# Tuning a minibinder against an Enterococcus LXG protein

Our target is an LXG domain-containing protein from Enterococcus.

Target sequence: MNYKERISALESFKASISGGAIEDSAASFTTEISGWVGGETAKNGYDGYVNKVKADTAKITGKRDSFTSKIDERISFIQAKFNEEYNLNSWYFKMKHESDPIKDKQKKRQQLNILSIDDSVKAKIRQNFL

Starting binder: MTPEEALEKLYKSNKEDLEWVKEEWKEINGALKKLEKLFKEFEKEEDPTKKHKIFMKILKFASKVSKKFEKKLIKN

Every structure and binding change we discuss is a computational prediction, not a measurement.

## The helical face and its edges

We begin with K72A, made on the starting design, our parent sequence until something improves on it. Lys72, in the binder's third helix, only grazes target Lys63. The mutation makes predicted binding essentially no different. Alanine grazes the same residue, so the long side chain seems to contribute little.

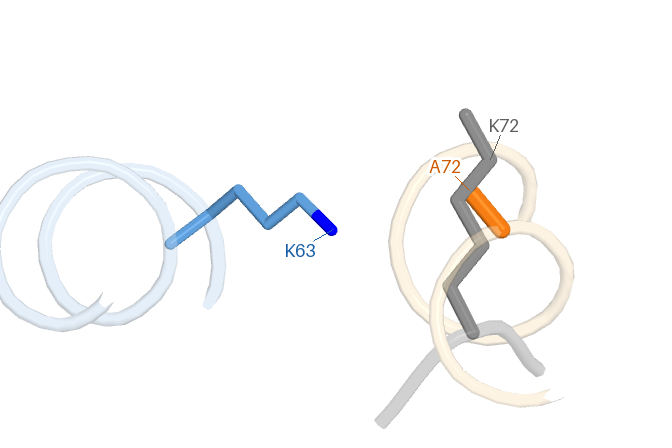
K72A beside target Lys63, with the old side chain in gray, the new one in orange and the target in blue. Dashes in these pictures mark polar contacts in a single prediction; the text counts only contacts that most of the models share.

Trial 2 is A6E/E36D/F39L/S66G. Binder Ala6 rests on target Phe13, Glu36 skims Ala21 and Ile22, and Ser66 hydrogen-bonds to Asp56. Binder Phe39, in the second helix, spans target Ile22, Ser25, Ala26, Phe29 and Val53. Predicted affinity for this variant goes down. Glu6 and Asp36 find hydrogen bonds to target serines, but Glu6 leaves Phe13, Leu39 misses Ile22 and Val53, and Gly66 retains only faint contact. Lost hydrophobic packing is a plausible cause, though we cannot separate the mutations.

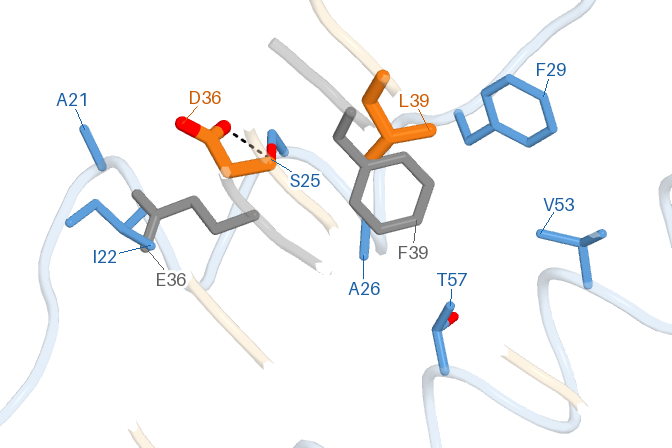
F39L and E36D among target Ala21, Ile22, Ser25, Phe29 and Val53.

Trial 3, N14F, changes the loop between the binder's first two helices, where Asn14 lies against target Arg6. Computed against the parent sequence, the outcome is flat for binding. Phenylalanine meets the same arginine, and its ring apparently finds nothing more to hold.

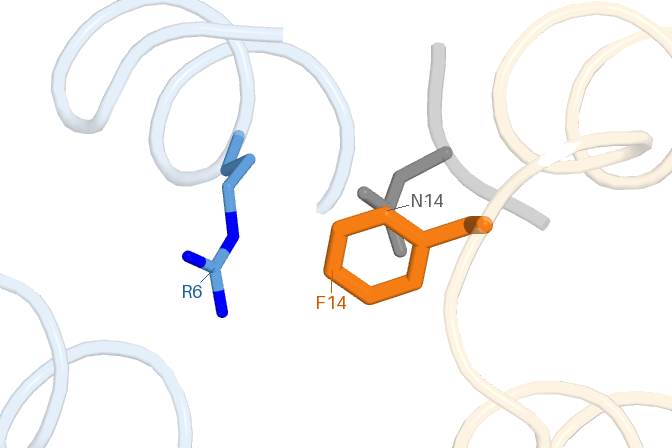
N14F next to target Arg6.

Trial 4 is K9T, in the first helix, where Lys9 hydrogen-bonds to target Ser12. The modelled interaction is largely unaffected. Threonine has no lasting contact with the target, which suggests that this bond is dispensable, as surface hydrogen bonds competing with water often are.

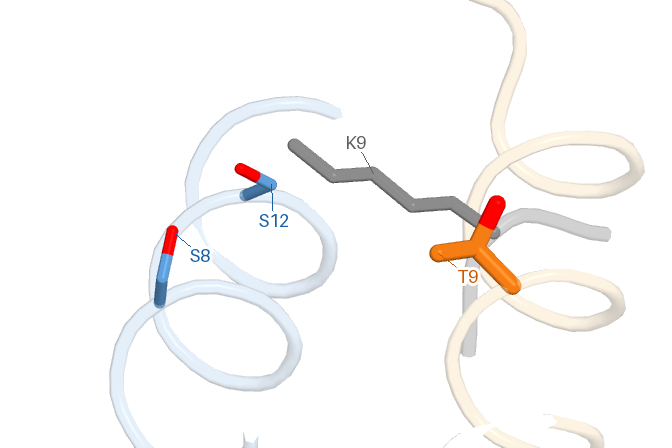
K9T near target Ser8 and Ser12.

Trial 5 combines L7N/A31Y/L35H/E70D. Binder Leu7 touches target Phe13, Leu35 touches Ile22 and Thr57, and Glu70 forms a salt bridge with Lys59; Ala31 has no regular partner. The prediction is that these mutations render the binder far less potent at binding. Asn7 lets go of Phe13, and His35 hydrogen-bonds to Thr57 but loses Ile22. Tyr31 adds no steady contact, while Asp70 keeps the bridge. Trading both leucines for polar residues is the likeliest cost.

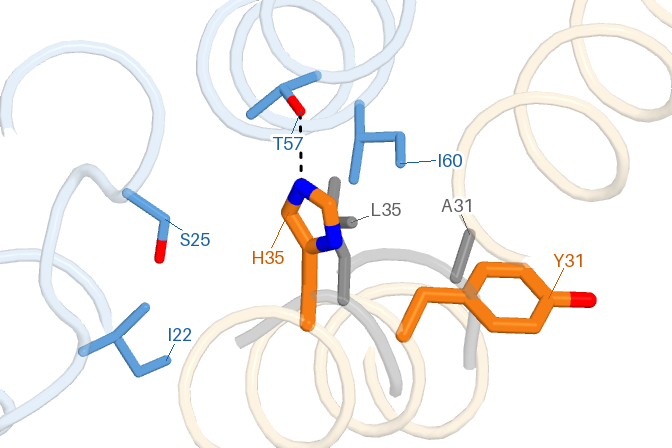
L35H and A31Y with target Ile22, Ser25, Thr57 and Ile60.

Trial 6 is E46D, in the loop between the second and third helices, where Glu46 does not engage the target. It yields a binder expected to grip about as firmly as the parent sequence. Aspartate keeps the charge and is equally unengaged, so the interface probably has little to respond to.

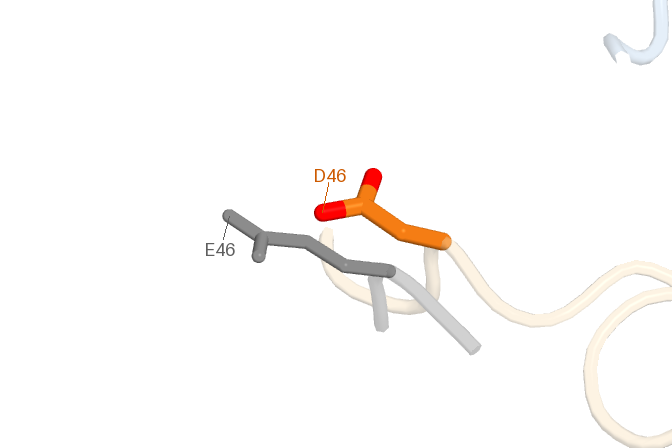
E46D, with no target residue close enough to draw.

## The second helix and its neighbors

Still on the starting design, trial 7 is S13P/E24K/E36K/H52Y. Binder Ser13 brushes the target's N-terminal region, and Glu36 brushes Ala21 and Ile22. Binder Glu24 lies on target Phe67 and pairs with Lys70, while His52 hydrogen-bonds to Tyr46. Together the mutations make predicted binding much weaker. Pro13, Lys36 and Tyr52 touch target Arg6, Ile22 and Trp36, respectively, but the Tyr46 bond is gone and Lys24 holds nothing. Reversing a charge opposite a lysine could hurt, as could putting proline in a helix.

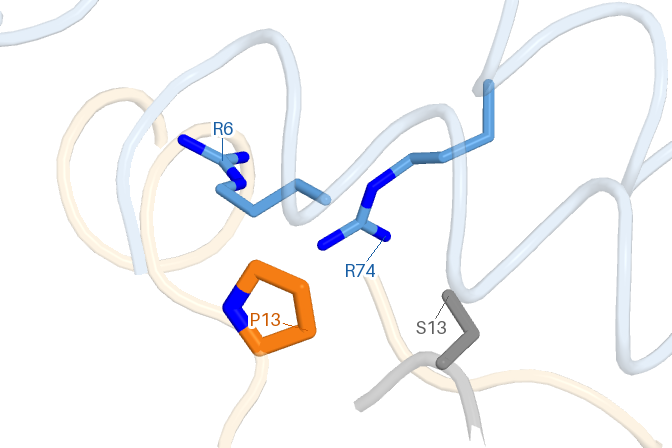
S13P near target Arg6 and Arg74, with the old binder laid onto the new pose.

Trial 8 is N14W/F39V/E46Q/F69M. Recall that binder Asn14 meets target Arg6, Phe39 covers a broad patch, and Glu46 is free. Binder Phe69 sits against target Ile60 and Lys63. Predicted affinity drops sharply, and the binder shifts on the target. Trp14 and Met69 keep the old partners, but Val39 reaches only Phe29. Both smaller replacements for Phe39 appear in weaker variants, suggesting that its bulk matters, although neither is tested alone.

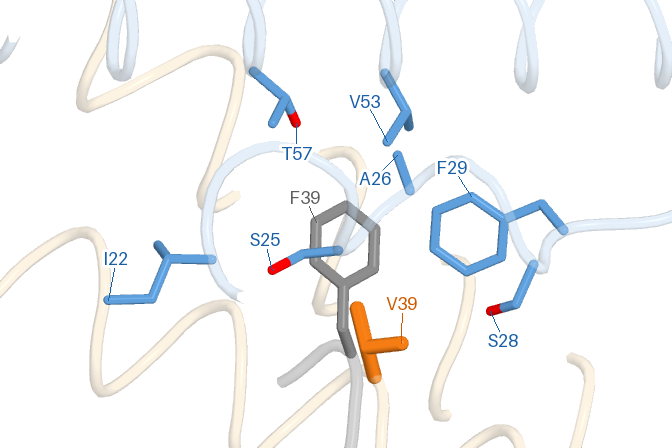
F39V facing target Ile22, Ser25, Ala26, Phe29 and Val53.

Trial 9 is I28V/L32N/F42Y/E70K. Binder Ile28 contacts target Lys63, Arg64 and Phe67, and Leu32 nestles among Ile22, Ile60 and Arg64. Binder Phe42 meets target Phe29 and Ile33, and Glu70 pairs with Lys59. Against the parent sequence, the computed outcome is strongly negative for binding. The variant cannot be placed reliably, so we have no new contacts to interpret. On chemical grounds, I would suspect the asparagine between isoleucines and the lysine facing another lysine.

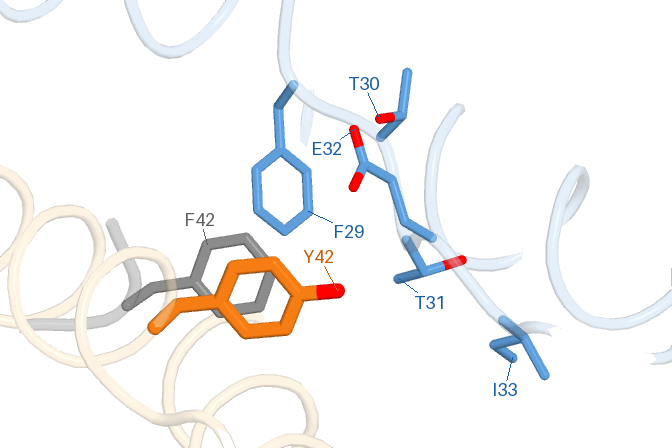
F42Y beside target Phe29, Thr30, Glu32 and Ile33.

Trial 10, L10E/I28V/L32F/V65F, revisits two of those sites. It also changes binder Leu10, which touches the target's Ala9 and Leu10, and binder Val65, which touches target Ile60. The predicted interaction suffers badly, and again the placement is too uncertain to read. Glutamate may be unwelcome on a nonpolar patch, and two new rings may crowd Ile60. I28V, shared with the previous trial, could also contribute.

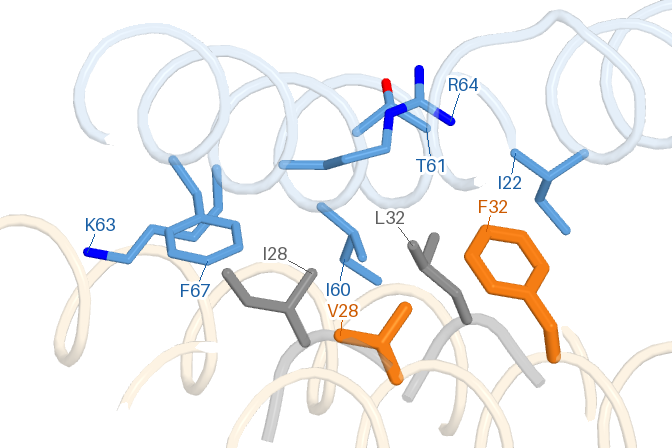
L32F and I28V near target Ile22, Ile60, Arg64 and Phe67, with the variant laid onto the earlier design's pose.

Trial 11 is D17E. Early in the second helix, Asp17 forms salt bridges with target Arg6 and Arg74 and touches target Leu10. The mutation is predicted to leave the binder about equally potent. Glutamate keeps both bridges, so these flexible arginines seem to accept either length of acid. The parent sequence keeps its aspartate.

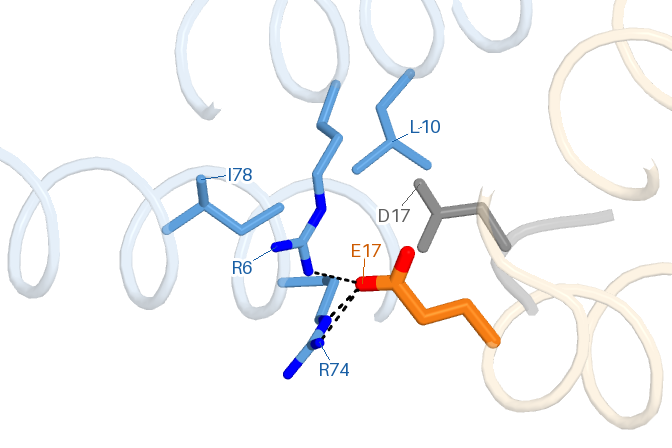
D17E with target Arg6, Leu10, Arg74 and Ile78.

Trial 12 is E36L, farther along that helix, where Glu36 makes only glancing contact with target Ala21 and Ile22. It yields a binder predicted to grip the target more firmly. Leucine settles against both residues, probably because an uncharged hydrocarbon suits this nonpolar patch. Elsewhere, binder Leu10 gains target Phe13, and binder Lys9 and Glu43 gain hydrogen bonds to target Ser8 and Ser25, respectively. This variant becomes the parent sequence.

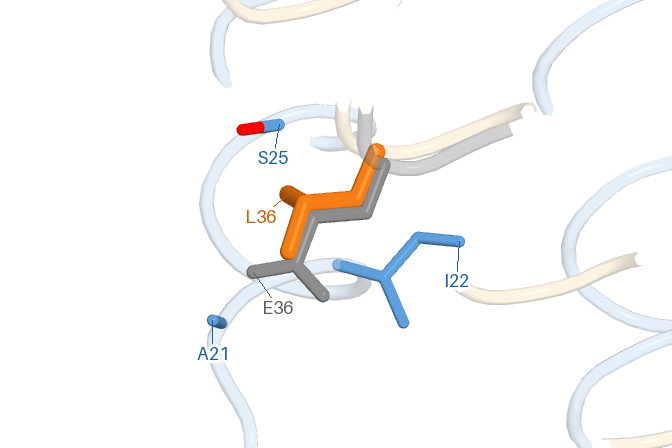
E36L beside target Ala21, Ile22 and Ser25.

## The third helix and the flanking contacts

Trial 13 is S13A/K57E/A62S/S66A. In this parent sequence, binder Ser13 hydrogen-bonds to the backbone of target Glu5 and Arg6. On the third helix, Lys57 has no partner, Ala62 skims target Asp56, Thr57 and Ile60, and Ser66 hydrogen-bonds to Asp56. The combination makes predicted binding stronger, and we carry all four mutations forward.

Ala13 now rests against target Glu5, and Ala66 against Asp56 and Lys59, without the serines' hydrogen bonds. Ser62 makes only light contact, Glu57 stays free, and binder Glu70 adds packing against Lys59. These contacts do not clearly explain the gain. Alanine's preference for helices may help, but no single mutation can take the credit.

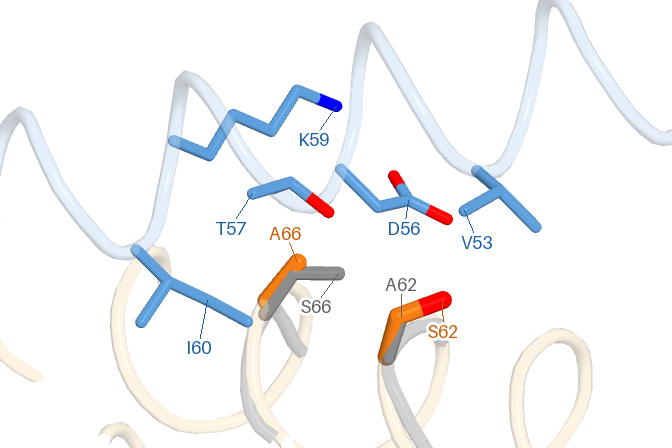
S66A and A62S opposite target Val53, Asp56, Thr57, Lys59 and Ile60.

Trial 14 is K53R, at a third-helix position with no persistent target contact. Predicted affinity stays about the same. Arginine finds no partner either, which probably explains why this conservative swap matters so little.

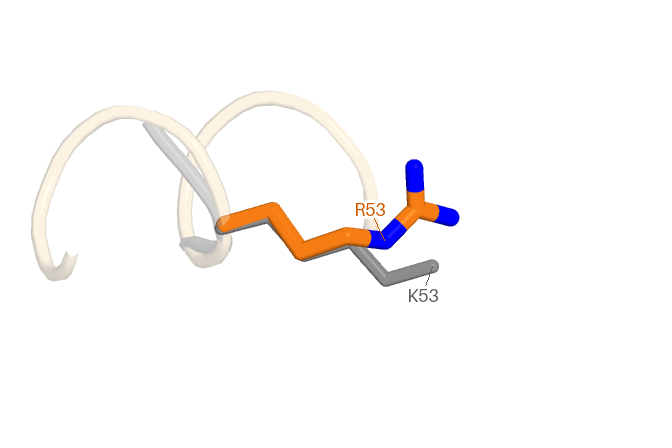
K53R, with no target residue within drawing distance.

Trial 15 is L36Y/E43D/F55L/L73M. Binder Leu36 covers target Ala21 and Ile22, Glu43 hydrogen-bonds to Ser25, and Leu73 grazes Lys63. Binder Phe55 sits among target Phe29, Tyr46, Tyr49 and Val50. Compared with the parent sequence, the computed result is negative for binding. Leu55 keeps only the tyrosines, Tyr36 loses Ala21, and Asp43 gives up the hydrogen bond and lies near the like charge of target Glu32. Met73 still just grazes Lys63. An underfilled aromatic pocket and charge repulsion may both play a part.

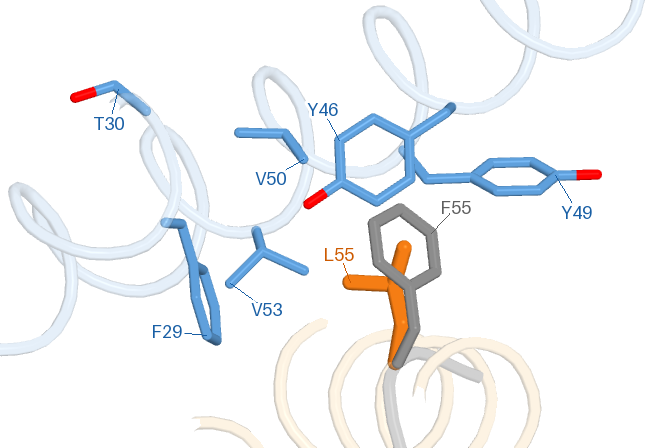
F55L among target Phe29, Tyr46, Tyr49 and Val50.

Trial 16, K68E, reverses a charge on the third helix, where Lys68 has no steady hold on the target. The predicted interaction is essentially unaffected. Glutamate is just as detached, so charge at this position seems unimportant for binding.

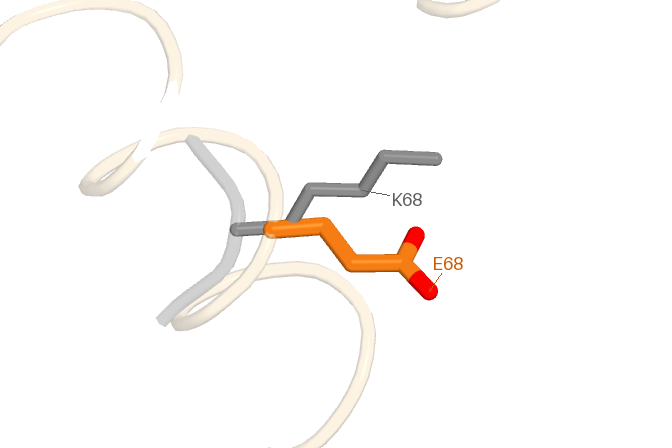
K68E, with no target residue near enough to show.

Trial 17 is D17E/V21E/K40L/S63A. Binder Asp17 bridges target Arg6 and Arg74, and Val21 lies against Phe13 and Phe67. Binder Lys40 only brushes target Ser25, and Ser63 brushes Lys52 and Asp56. These mutations are expected to render the binder far less potent than the parent sequence. Glu21 loses Phe13 and Glu17 loses Arg6, while Leu40 and Ala63 remain marginal. Since D17E alone is tolerated in the starting design, the main suspect is the charge that V21E places beside aromatic rings.

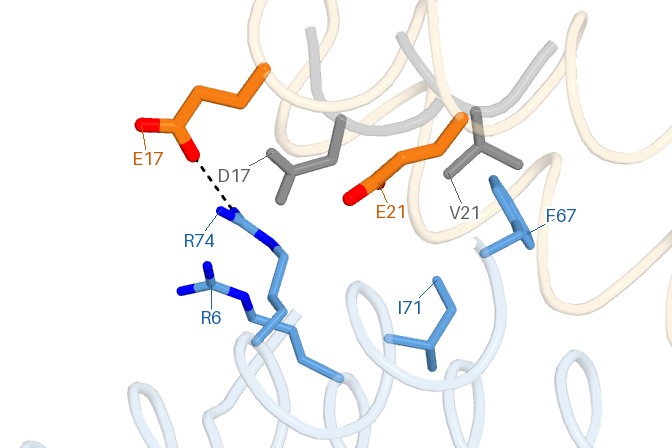
D17E and V21E near target Arg6, Phe67, Ile71 and Arg74, with the old binder laid onto the new pose.

## The whole interface

The best design comes from trial 13. It carries S13A/E36L/K57E/A62S/S66A, has a confidently modelled interface, and is predicted to bind better than the start.

Final binder: MTPEEALEKLYKANKEDLEWVKEEWKEINGALKKLLKLFKEFEKEEDPTKKHKIFMEILKFSSKVAKKFEKKLIKN

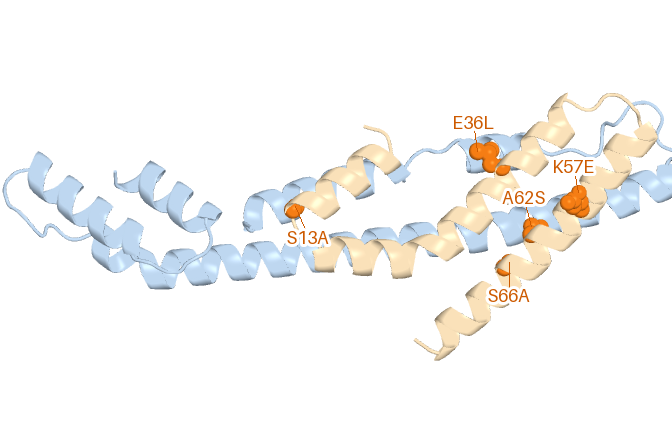
The final complex, with the target in pale blue, the binder in pale orange and side chains that differ from the start as orange spheres.

So what does this target want? The predictions favor a long hydrophobic face with side chains sized to fit. At one end, binder Leu7, Leu10, Trp20, Val21 and Trp25 cover the region around target Phe13 and Phe67. In the middle, binder Ile28, Leu32, Leu35, Val65 and Phe69 line the surface around target Ile22, Ile60 and Lys63. At the other end, binder Phe39, Phe42 and Phe55 bring large rings around target Phe29. Much of this rests on modelled contacts and combined mutations, and the tryptophans are never varied. The one isolated gain is leucine at binder position 36, against target Ala21 and Ile22.

Around that face, the predictions favor keeping acids at binder position 17, opposite target Arg6 and Arg74, at 24, opposite Lys70, and at 70, opposite Lys59. Alanine fits at binder positions 13 and 66, while 9, 14, 46, 53, 68 and 72 each tolerate the single substitution tried. For predicted affinity, the things to avoid are polar or charged residues in the hydrophobic face, smaller side chains at binder positions 39 and 55, crowding around target Ile60, proline in a helix, and reversed charges at the salt bridges.